Designing a nanobody against a Nitratireductor pacificus TPR protein

The most distinctive residue of this site is a tryptophan on one of the target's helices, which offers a binder both a broad ring to lean on and a hydrogen bond donor. The target is a TPR repeat-containing protein from Nitratireductor pacificus, and the binder is a nanobody (VHH). All structures and binding effects here come from computation, and none has been measured at the bench.

Target sequence: MMHEELKPTEQAAFDRANRGIELGVDAKHAQSLEEWRAATEIVGSGDVREDLAQWVKSGYGAALYDTGAYAEAIEIALETLQWSEAQRSVLSLLTVARSQLALGYTDAAKPYLQKIHERIGADIYEQFEDDKHATIRSAL

Starting nanobody: QVQLVESGGALVQPGGSLRLSCAASGFTFIFLYMRWYRQAPGKEREWVAGMILDIDFKSYEDSVKGRFTISRDDARNTVYLQMNSLKPEDTAVYYCNVASKKEYWGQGTQVTVSS

The two are predicted to dock like this:
Amino acid sequence: MMHEELKPTEQAAFDRANRGIELGVDAKHAQSLEEWRAATEIVGSGDVREDLAQWVKSGYGAALYDTGAYAEAIEIALETLQWSEAQRSVLSLLTVARSQLALGYTDAAKPYLQKIHERIGADIYEQFEDDKHATIRSAL
Amino acid sequence: QVQLVESGGALVQPGGSLRLSCAASGFTFIFLYMRWYRQAPGKEREWVAGMILDIDFKSYEDSVKGRFTISRDDARNTVYLQMNSLKPEDTAVYYCNVASKKEYWGQGTQVTVSS
């Protein structure tokens, strides 16, 4: 069975996203964000698989959250939300919910927390710091 | 907690094949990108192949394209690396890696390609 060749734009976007992941794990969030931004620009300008474009954008939203850019993180994550939910991924939901809680918008976060819980059950608590757990319990 | 266990490493002759396995347990990740790395003696660890599980997207380092194939078995939470046309320069300890909010590594499995 032969693999389909990656387009140069797909490989370039993936390489930048992969670099973004490595930097993010090392807590170099500003540098990580720049790699994710570059990956996002590549998929926005090129002929790439739509699922890769959505995956890159969902990671970019999470990278924005990691730097404290909560309003922008919400904006980007909402753009990928419908796709993310269709793929069993909760990343875009998590970005919206985490950013809304960080901004103090607890009521706005509630429907997103409920959707996350529908998808991953009790594992939702591992996705938030301990000081958010009481809020999550109240919303569910 | 997430645990990754690699297996399948062996001594093989040049031109041979091996299939490595990476069994994941303890958690289903939300943003799951599984990768294979390798580290030859005296060298830095290098990325070999990766798979974005949510979208069935696969990518390979240039020197292994056409020879290595990454795949998965969702029922067993296992990712595979099929290695064909093995060369002496493929000799390394192969590591499975998952990165999301945290990074998880297996202990590695030794692949030796020697005539």
């Amino acid at each position: 069975m032969m693999h389909e060749e990656l387009k140069p734009t797909e490989q370039a976007a993936f390489d930048r996203a992969n670099r973004g992941i490595e930097l993010g794990v090392d807590a170099k969030h500003a540098q990580s964000l720049e790699e994710w931004r570059a990956a996002t620009e590549i998929v926005g300008s090129g002929d790439v698989r739509e699922d890769l474009a959505q995956w890159v954008k969902s990671g970019y939203g999470a990278a924005l959250y990691d730097t404290g850019a909560y309003a922008e993180a919400i904006e980007i994550a909402l753009e990928t939300l419908q796709w993310s939910e269709a793929q069993r991924s909760v990343l875009s939901l998590l970005t919206v919910a985490r950013s809304q809680l960080a901004l103090g918008y607890t009521d706005a976060a509630k429907p997103y927390l409920q959707k996350i819980h529908e998808r991953i059950g009790a594992d939702i608590y591992e996705q938030f710091e301990d000081d958010k757990h009481a809020t999550i319990r109240s919303a569910l | 907690q997430v645990q990754l266990v690699e297996s399948g490493g062996a001594l093989v002759q040049p031109g041979g094949s091996l299939r490595l396995s990476c069994a994941a347990s303890g958690f289903t990740f939300i943003f799951l990108y599984m990768r294979w790395y390798r580290q030859a003696p005296g060298k830095e660890r290098e990325w070999v192949a990766g798979m974005i599980l949510d979208i069935d997207f696969k990518s390979y380092e240039d020197s292994v394209k056409g020879r290595f194939t990454i795949s998965r078995d969702d029922a067993r939470n296992t990712v595979y690396l099929q290695m064909n046309s093995l060369k002496p320069e493929d000799t390394a300890v192969y590591y499975c890696n998952v990165a999301s909010k945290k990074e998880y590594w297996g202990q590695g499995t030794q692949v030796t390609v020697s005539s």

Numbering runs sequentially along each chain, not by an antibody scheme. At the start, binder Phe31 and Ile52 touch that tryptophan, Trp55. Several binder side chains gather around target Phe14, and binder Arg35 forms a salt bridge with target Glu22. Every mutation is made in the nanobody, and each trial is compared with the template, meaning the best design so far.

1. Together, p.Leu32Ser in CDR1 and p.Lys101Ser in CDR3 are computed to be favorable. Binder Lys101 holds its positive charge close to target Arg98, whereas serine hydrogen bonds to both Arg98 and target Gln127. Binder position 32 goes from no consistent contact to grazing target Trp55. Trading repulsion for hydrogen bonds is a plausible explanation, although neither mutation is tested alone. Both enter the template.

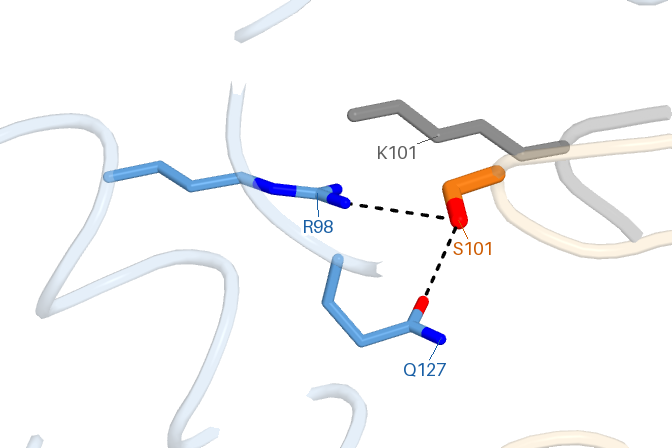
The p.Lys101Ser site with target Arg98 and Gln127, showing the old side chain in gray, the new one in orange and target residues in blue. Here and below, any dashes link polar atoms that lie close in one sampled model; the text counts only contacts that most of the models share.

2. With p.Ile52Tyr in CDR2, computed binding goes up sharply. Tyrosine keeps the isoleucine's contacts with target Phe14 and Trp55 and adds a hydrogen bond to target Asn18. The pose also shifts, bringing binder Phe29 against target Ile120 and Asp123. An aromatic ring with a polar tip probably suits this aromatic patch, though the repositioning may contribute too. Tyr52 is carried forward.

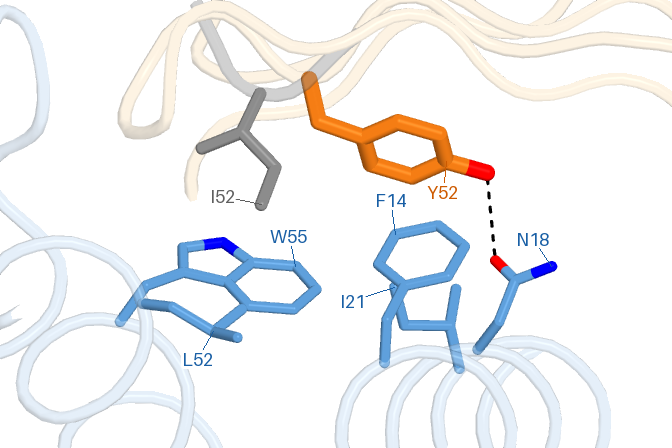
The p.Ile52Tyr mutation among target Phe14, Asn18, Ile21, Leu52 and Trp55.

3. The CDR2 mutation p.Ile55Phe ranks far lower. Binder Ile55 rests against target Phe14, Asp51, Leu52 and Trp55 and makes a backbone hydrogen bond to target Arg49. Phenylalanine keeps that packing and reaches target Leu6, but the hydrogen bond disappears, and binder Phe29 leaves target Ile120 and Asp123. The larger ring may disturb how the loops sit. The template keeps Ile55.

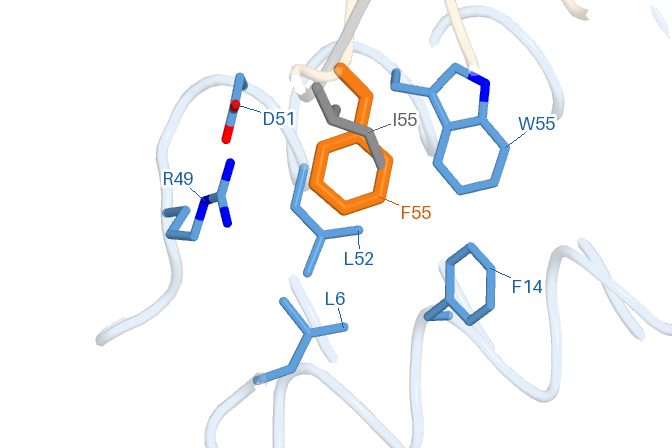
The p.Ile55Phe mutation beside target Leu6, Phe14, Arg49, Asp51, Leu52 and Trp55.

4. Combining p.Thr28Trp in CDR1 with p.Phe57Ser and p.Lys58Tyr in CDR2 comes out far behind in the prediction. In the template, Thr28 hydrogen bonds to target Ile120 and Asp123, Phe57 covers target His3 through Leu6 as well as Phe14, and Lys58 pairs backbones with target His3. The variant cannot be placed reliably, so its contacts are unknown. Losing the Phe57 ring is one possible cause, and the template stands.

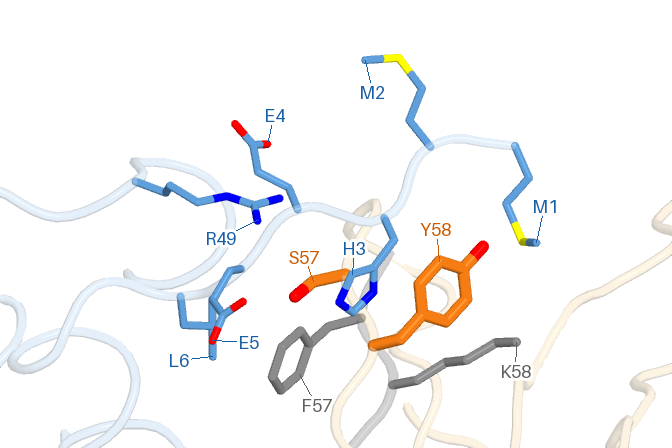
The p.Phe57Ser and p.Lys58Tyr sites with target Met1 through Leu6 and Arg49.

5. A variant carrying p.Phe27Tyr in CDR1 and p.Asp56Arg in CDR2 is expected to be a much weaker binder. Binder Phe27 only brushes target Asp123, while binder Asp56 lies against target Met2 and shares a backbone hydrogen bond with target His3. No dependable complex emerges for the variant. The charge reversal might unsettle CDR2, but its effect cannot be separated from that of the added hydroxyl. Neither mutation is kept.

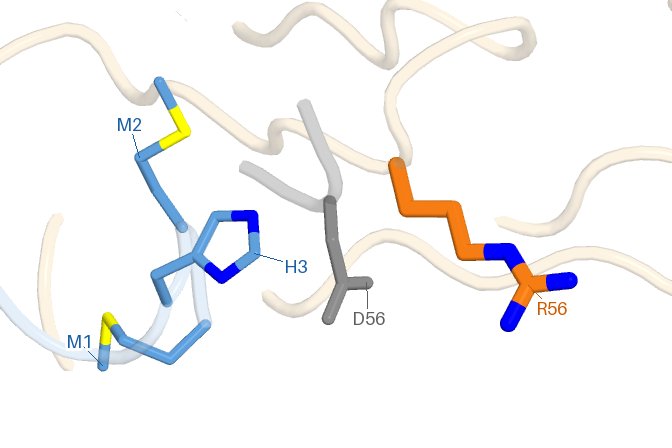
The p.Asp56Arg mutation near target Met1, Met2 and His3.

6. Pairing p.Arg35Tyr in CDR1 with p.Phe57His in CDR2 is computed to be strongly unfavorable. Binder Arg35 hydrogen bonds to target Asn18, leans on Ile21 and pairs its charge with Glu22. Tyrosine cannot supply that salt bridge, and histidine offers target Leu6 and Phe14 a more polar ring than phenylalanine does. Either could matter, but the variant's placement is too uncertain to tell. The template is unchanged.

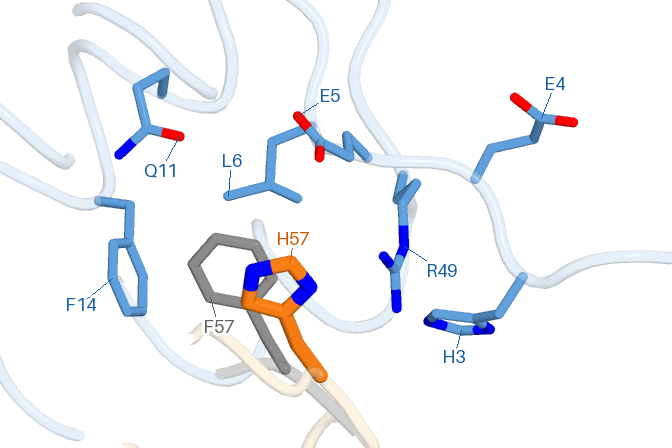
The p.Phe57His site with target His3 through Leu6, Gln11, Phe14 and Arg49.

7. With p.Asp56Phe alone in CDR2, computed binding goes down steeply. The aspartate's contact with target Met2 and its backbone bond to target His3 both vanish, and phenylalanine finds no lasting partner. Binder Phe29 also loses target Ile120. This suggests that a side chain can matter by supporting the loop shape a backbone bond needs. Asp56 stays in the template.

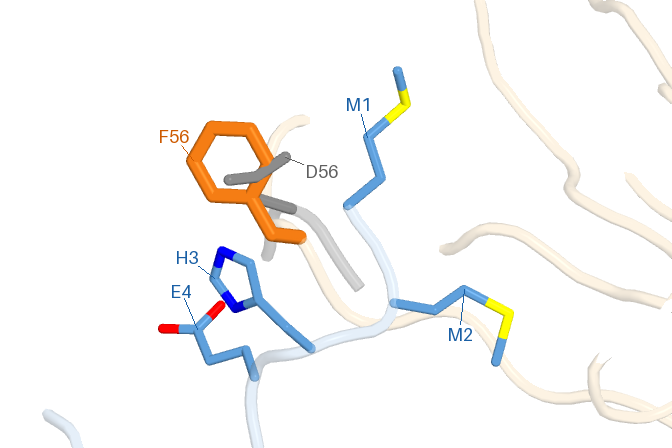
The p.Asp56Phe mutation alongside target Met1, Met2, His3 and Glu4.

8. The combination of p.Phe29Ser in CDR1, p.Asp54Gly in CDR2 and p.Ala99Lys in CDR3 ranks higher. Binder position 29 gives up target Ile120 and Asp123, position 54 loosens its contact with target Trp83 and Gln87, and position 99 has no stable partner before or after. As the pose shifts, binder Phe27, Leu53 and Tyr104 settle onto target Asp123, Leu91 and Glu126, respectively. Binder Tyr52 loses its hydrogen bond to target Asn18, so that bond appears dispensable. Glycine may let the loop reseat, but no single mutation can take the credit. All three join the template.

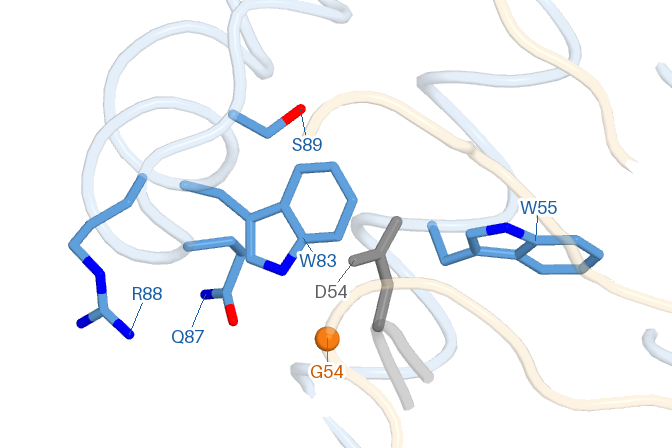
The p.Asp54Gly site with target Trp55, Trp83, Gln87, Arg88 and Ser89.

9. Introducing p.Ser32Trp in CDR1 with p.Ile55Glu and p.Phe57Trp in CDR2 is computed to be highly unfavorable. Binder Ser32 now hydrogen bonds to target Trp55, Ile55 sits against target Asp51, Leu52 and Trp55, and Phe57 meets target Leu6 and Phe14. The variant has no trustworthy pose. Crowding by the tryptophans or repulsion between glutamate and target Asp51 are reasonable guesses. None of these is retained.

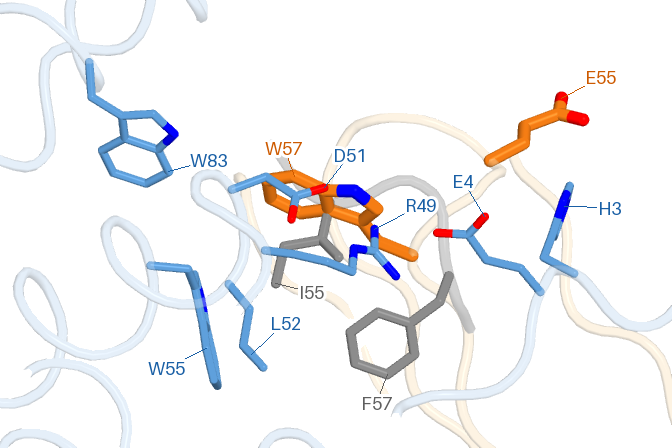
The p.Phe57Trp and p.Ile55Glu mutations, overlaid on the template's pose, with target His3, Glu4, Arg49, Asp51, Leu52, Trp55 and Trp83.

10. With p.Ile55Asp in CDR2 plus p.Ser100Arg and p.Glu103Asp in CDR3, the design ranks much lower. In the template, Ser100 hydrogen bonds to target Gln127 and Glu103 touches target Val25. An acid again replaces binder Ile55 beside target Asp51, which may be costly. However, the new contacts cannot be modelled with confidence, and the CDR3 mutations could also be responsible. The template remains as it is.

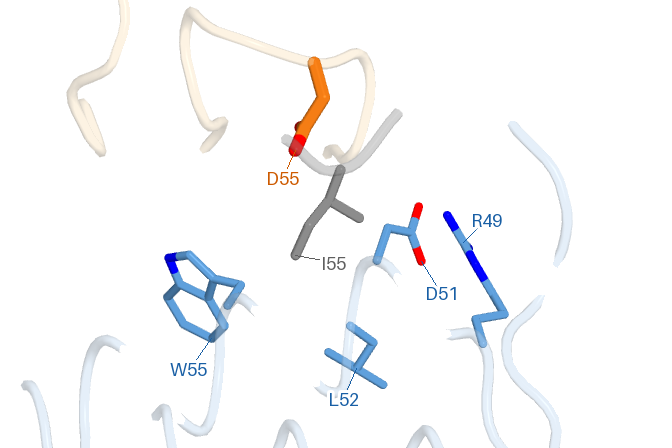
The p.Ile55Asp mutation, superimposed on the template's pose, with target Arg49, Asp51, Leu52 and Trp55.

11. The pair p.Tyr52Lys in CDR2 and p.Lys102Tyr in CDR3 comes out well behind in the prediction. Binder Tyr52 lies against target Phe14 and Trp55, while binder Lys102 hardly reaches target Glu126. Putting a charge in the aromatic patch seems the likelier problem, though there is no reliable structure of the variant to check. Both mutations are dropped.

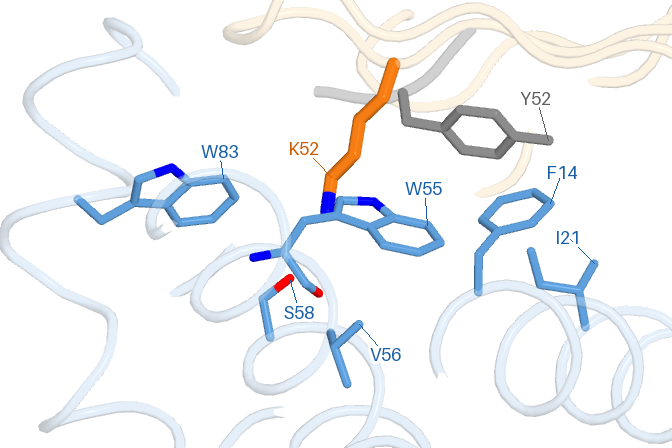
The p.Tyr52Lys mutation, placed in the template's pose, with target Phe14, Ile21, Trp55, Val56, Ser58 and Trp83.

12. For p.Ser32Leu in CDR1, p.Tyr52Pro in CDR2 and p.Ser100Gly in CDR3, computed binding goes down substantially. Leucine adds contacts with target Trp36 and Gly59 and keeps the backbone bond to target Trp55, but it lacks serine's side-chain hydrogen bond. Proline still touches target Phe14 and Trp55, and glycine loses the bond to target Gln127. The missing hydrogen bonds and aromatic ring may outweigh the gains, which include a salt bridge from binder Lys99 to target Asp66. The template stands.

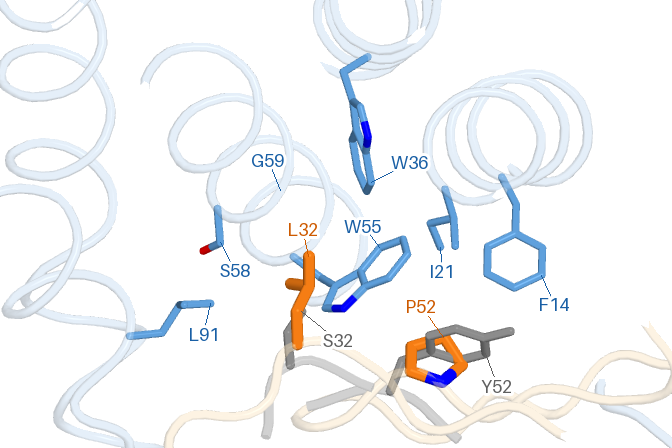
The p.Ser32Leu and p.Tyr52Pro sites with target Phe14, Ile21, Trp36, Trp55, Ser58, Gly59 and Leu91.

13. With p.Tyr33Phe in CDR1 and p.Lys58Tyr in CDR2, the nanobody is expected to be a far weaker binder. Either ring at position 33 contacts target Ile21, while position 58 trades packing against target His3 for a faint touch on Met2. Binder Leu53 and Tyr104 lose target Leu91 and Glu126, respectively, yet polar contacts appear elsewhere. These mixed changes do not explain so large a drop. Neither mutation is adopted.

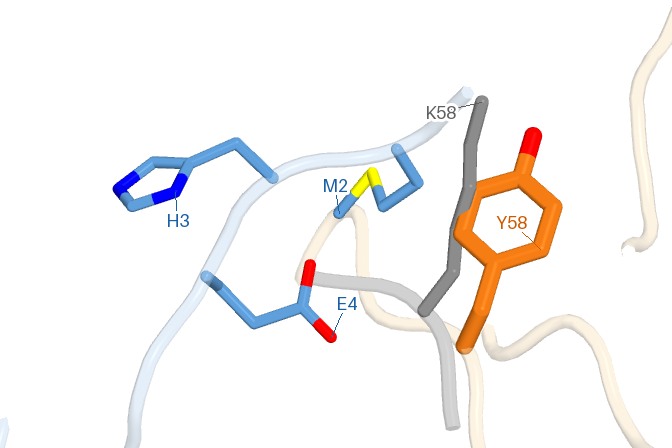
The p.Lys58Tyr mutation next to target Met2, His3 and Glu4.

14. Together, p.Arg35Tyr in CDR1 and p.Gly54Thr and p.Ser59Arg in CDR2 rank far lower. They remove the arginine that pairs with target Glu22, put a branched residue near target Trp83, and replace a small neighbor of target Phe14 with a long, charged one. Each could be harmful, and the variant yields no convincing pose to help distinguish them. The template is retained.

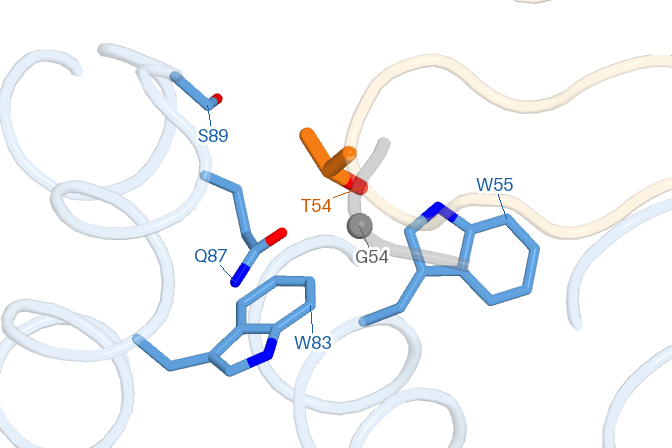
The p.Gly54Thr site with target Trp55, Trp83, Gln87 and Ser89.

15. On its own, p.Ser59Trp in CDR2 is computed to be very unfavorable. Both serine and tryptophan contact target Phe14, so the large ring gains no new partner, while binder Tyr104 loses its packing against target Glu126. The bulk may nudge the nanobody out of position, but the contacts say little about the size of the loss. Ser59 stays.

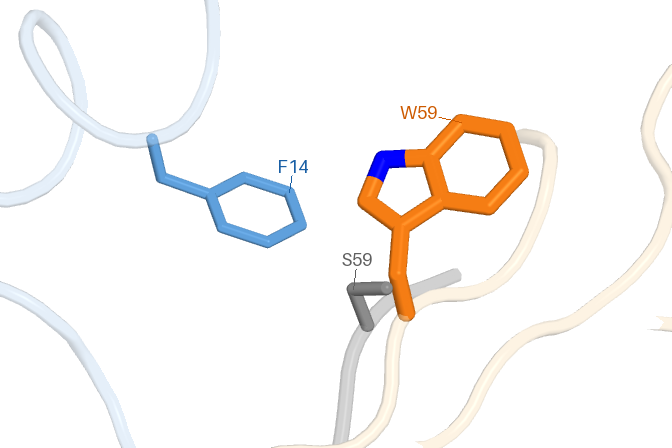
The p.Ser59Trp mutation beside target Phe14.

The best design overall is the one from trial 8, carrying p.Phe29Ser, p.Leu32Ser, p.Ile52Tyr, p.Asp54Gly, p.Ala99Lys and p.Lys101Ser. It ranks far higher than the starting nanobody, and its interface is predicted with confidence.

Final nanobody: QVQLVESGGALVQPGGSLRLSCAASGFTSIFSYMRWYRQAPGKEREWVAGMYLGIDFKSYEDSVKGRFTISRDDARNTVYLQMNSLKPEDTAVYYCNVKSSKEYWGQGTQVTVSS

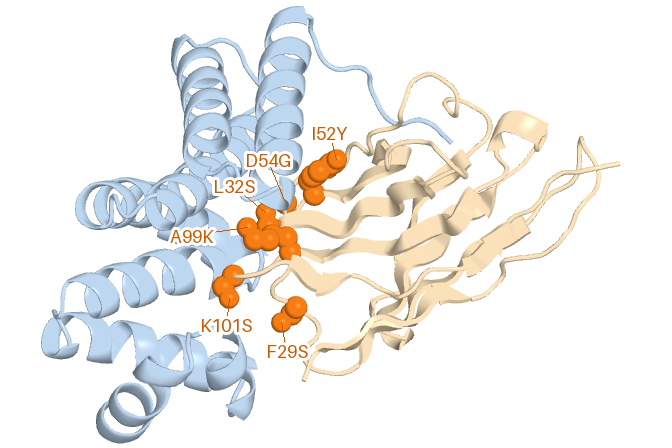
The whole final complex, with the target in pale blue, the binder in pale orange and side chains that differ from the start as orange spheres.

So what does this target want? Around target Phe14, Leu52 and Trp55, the predictions favor uncharged side chains of fitting size. Binder position 52 does better with tyrosine than isoleucine, and position 55 with isoleucine than phenylalanine, with Phe57 and a small Ser59 alongside. Binder Asp56 is also preferred over phenylalanine.

Around that core, the predictions favor designs with polar partners, although this evidence comes from combined mutations. Binder Arg35 pairs with target Glu22, Ser32 hydrogen bonds to target Trp55, and Ser100 and Ser101 engage target Gln127, with no lysine at 101 facing target Arg98. Designs that put charge at binder position 52 or 55, add bulk at 32, 55 or 59, or replace Arg35 or Phe57 all rank much lower.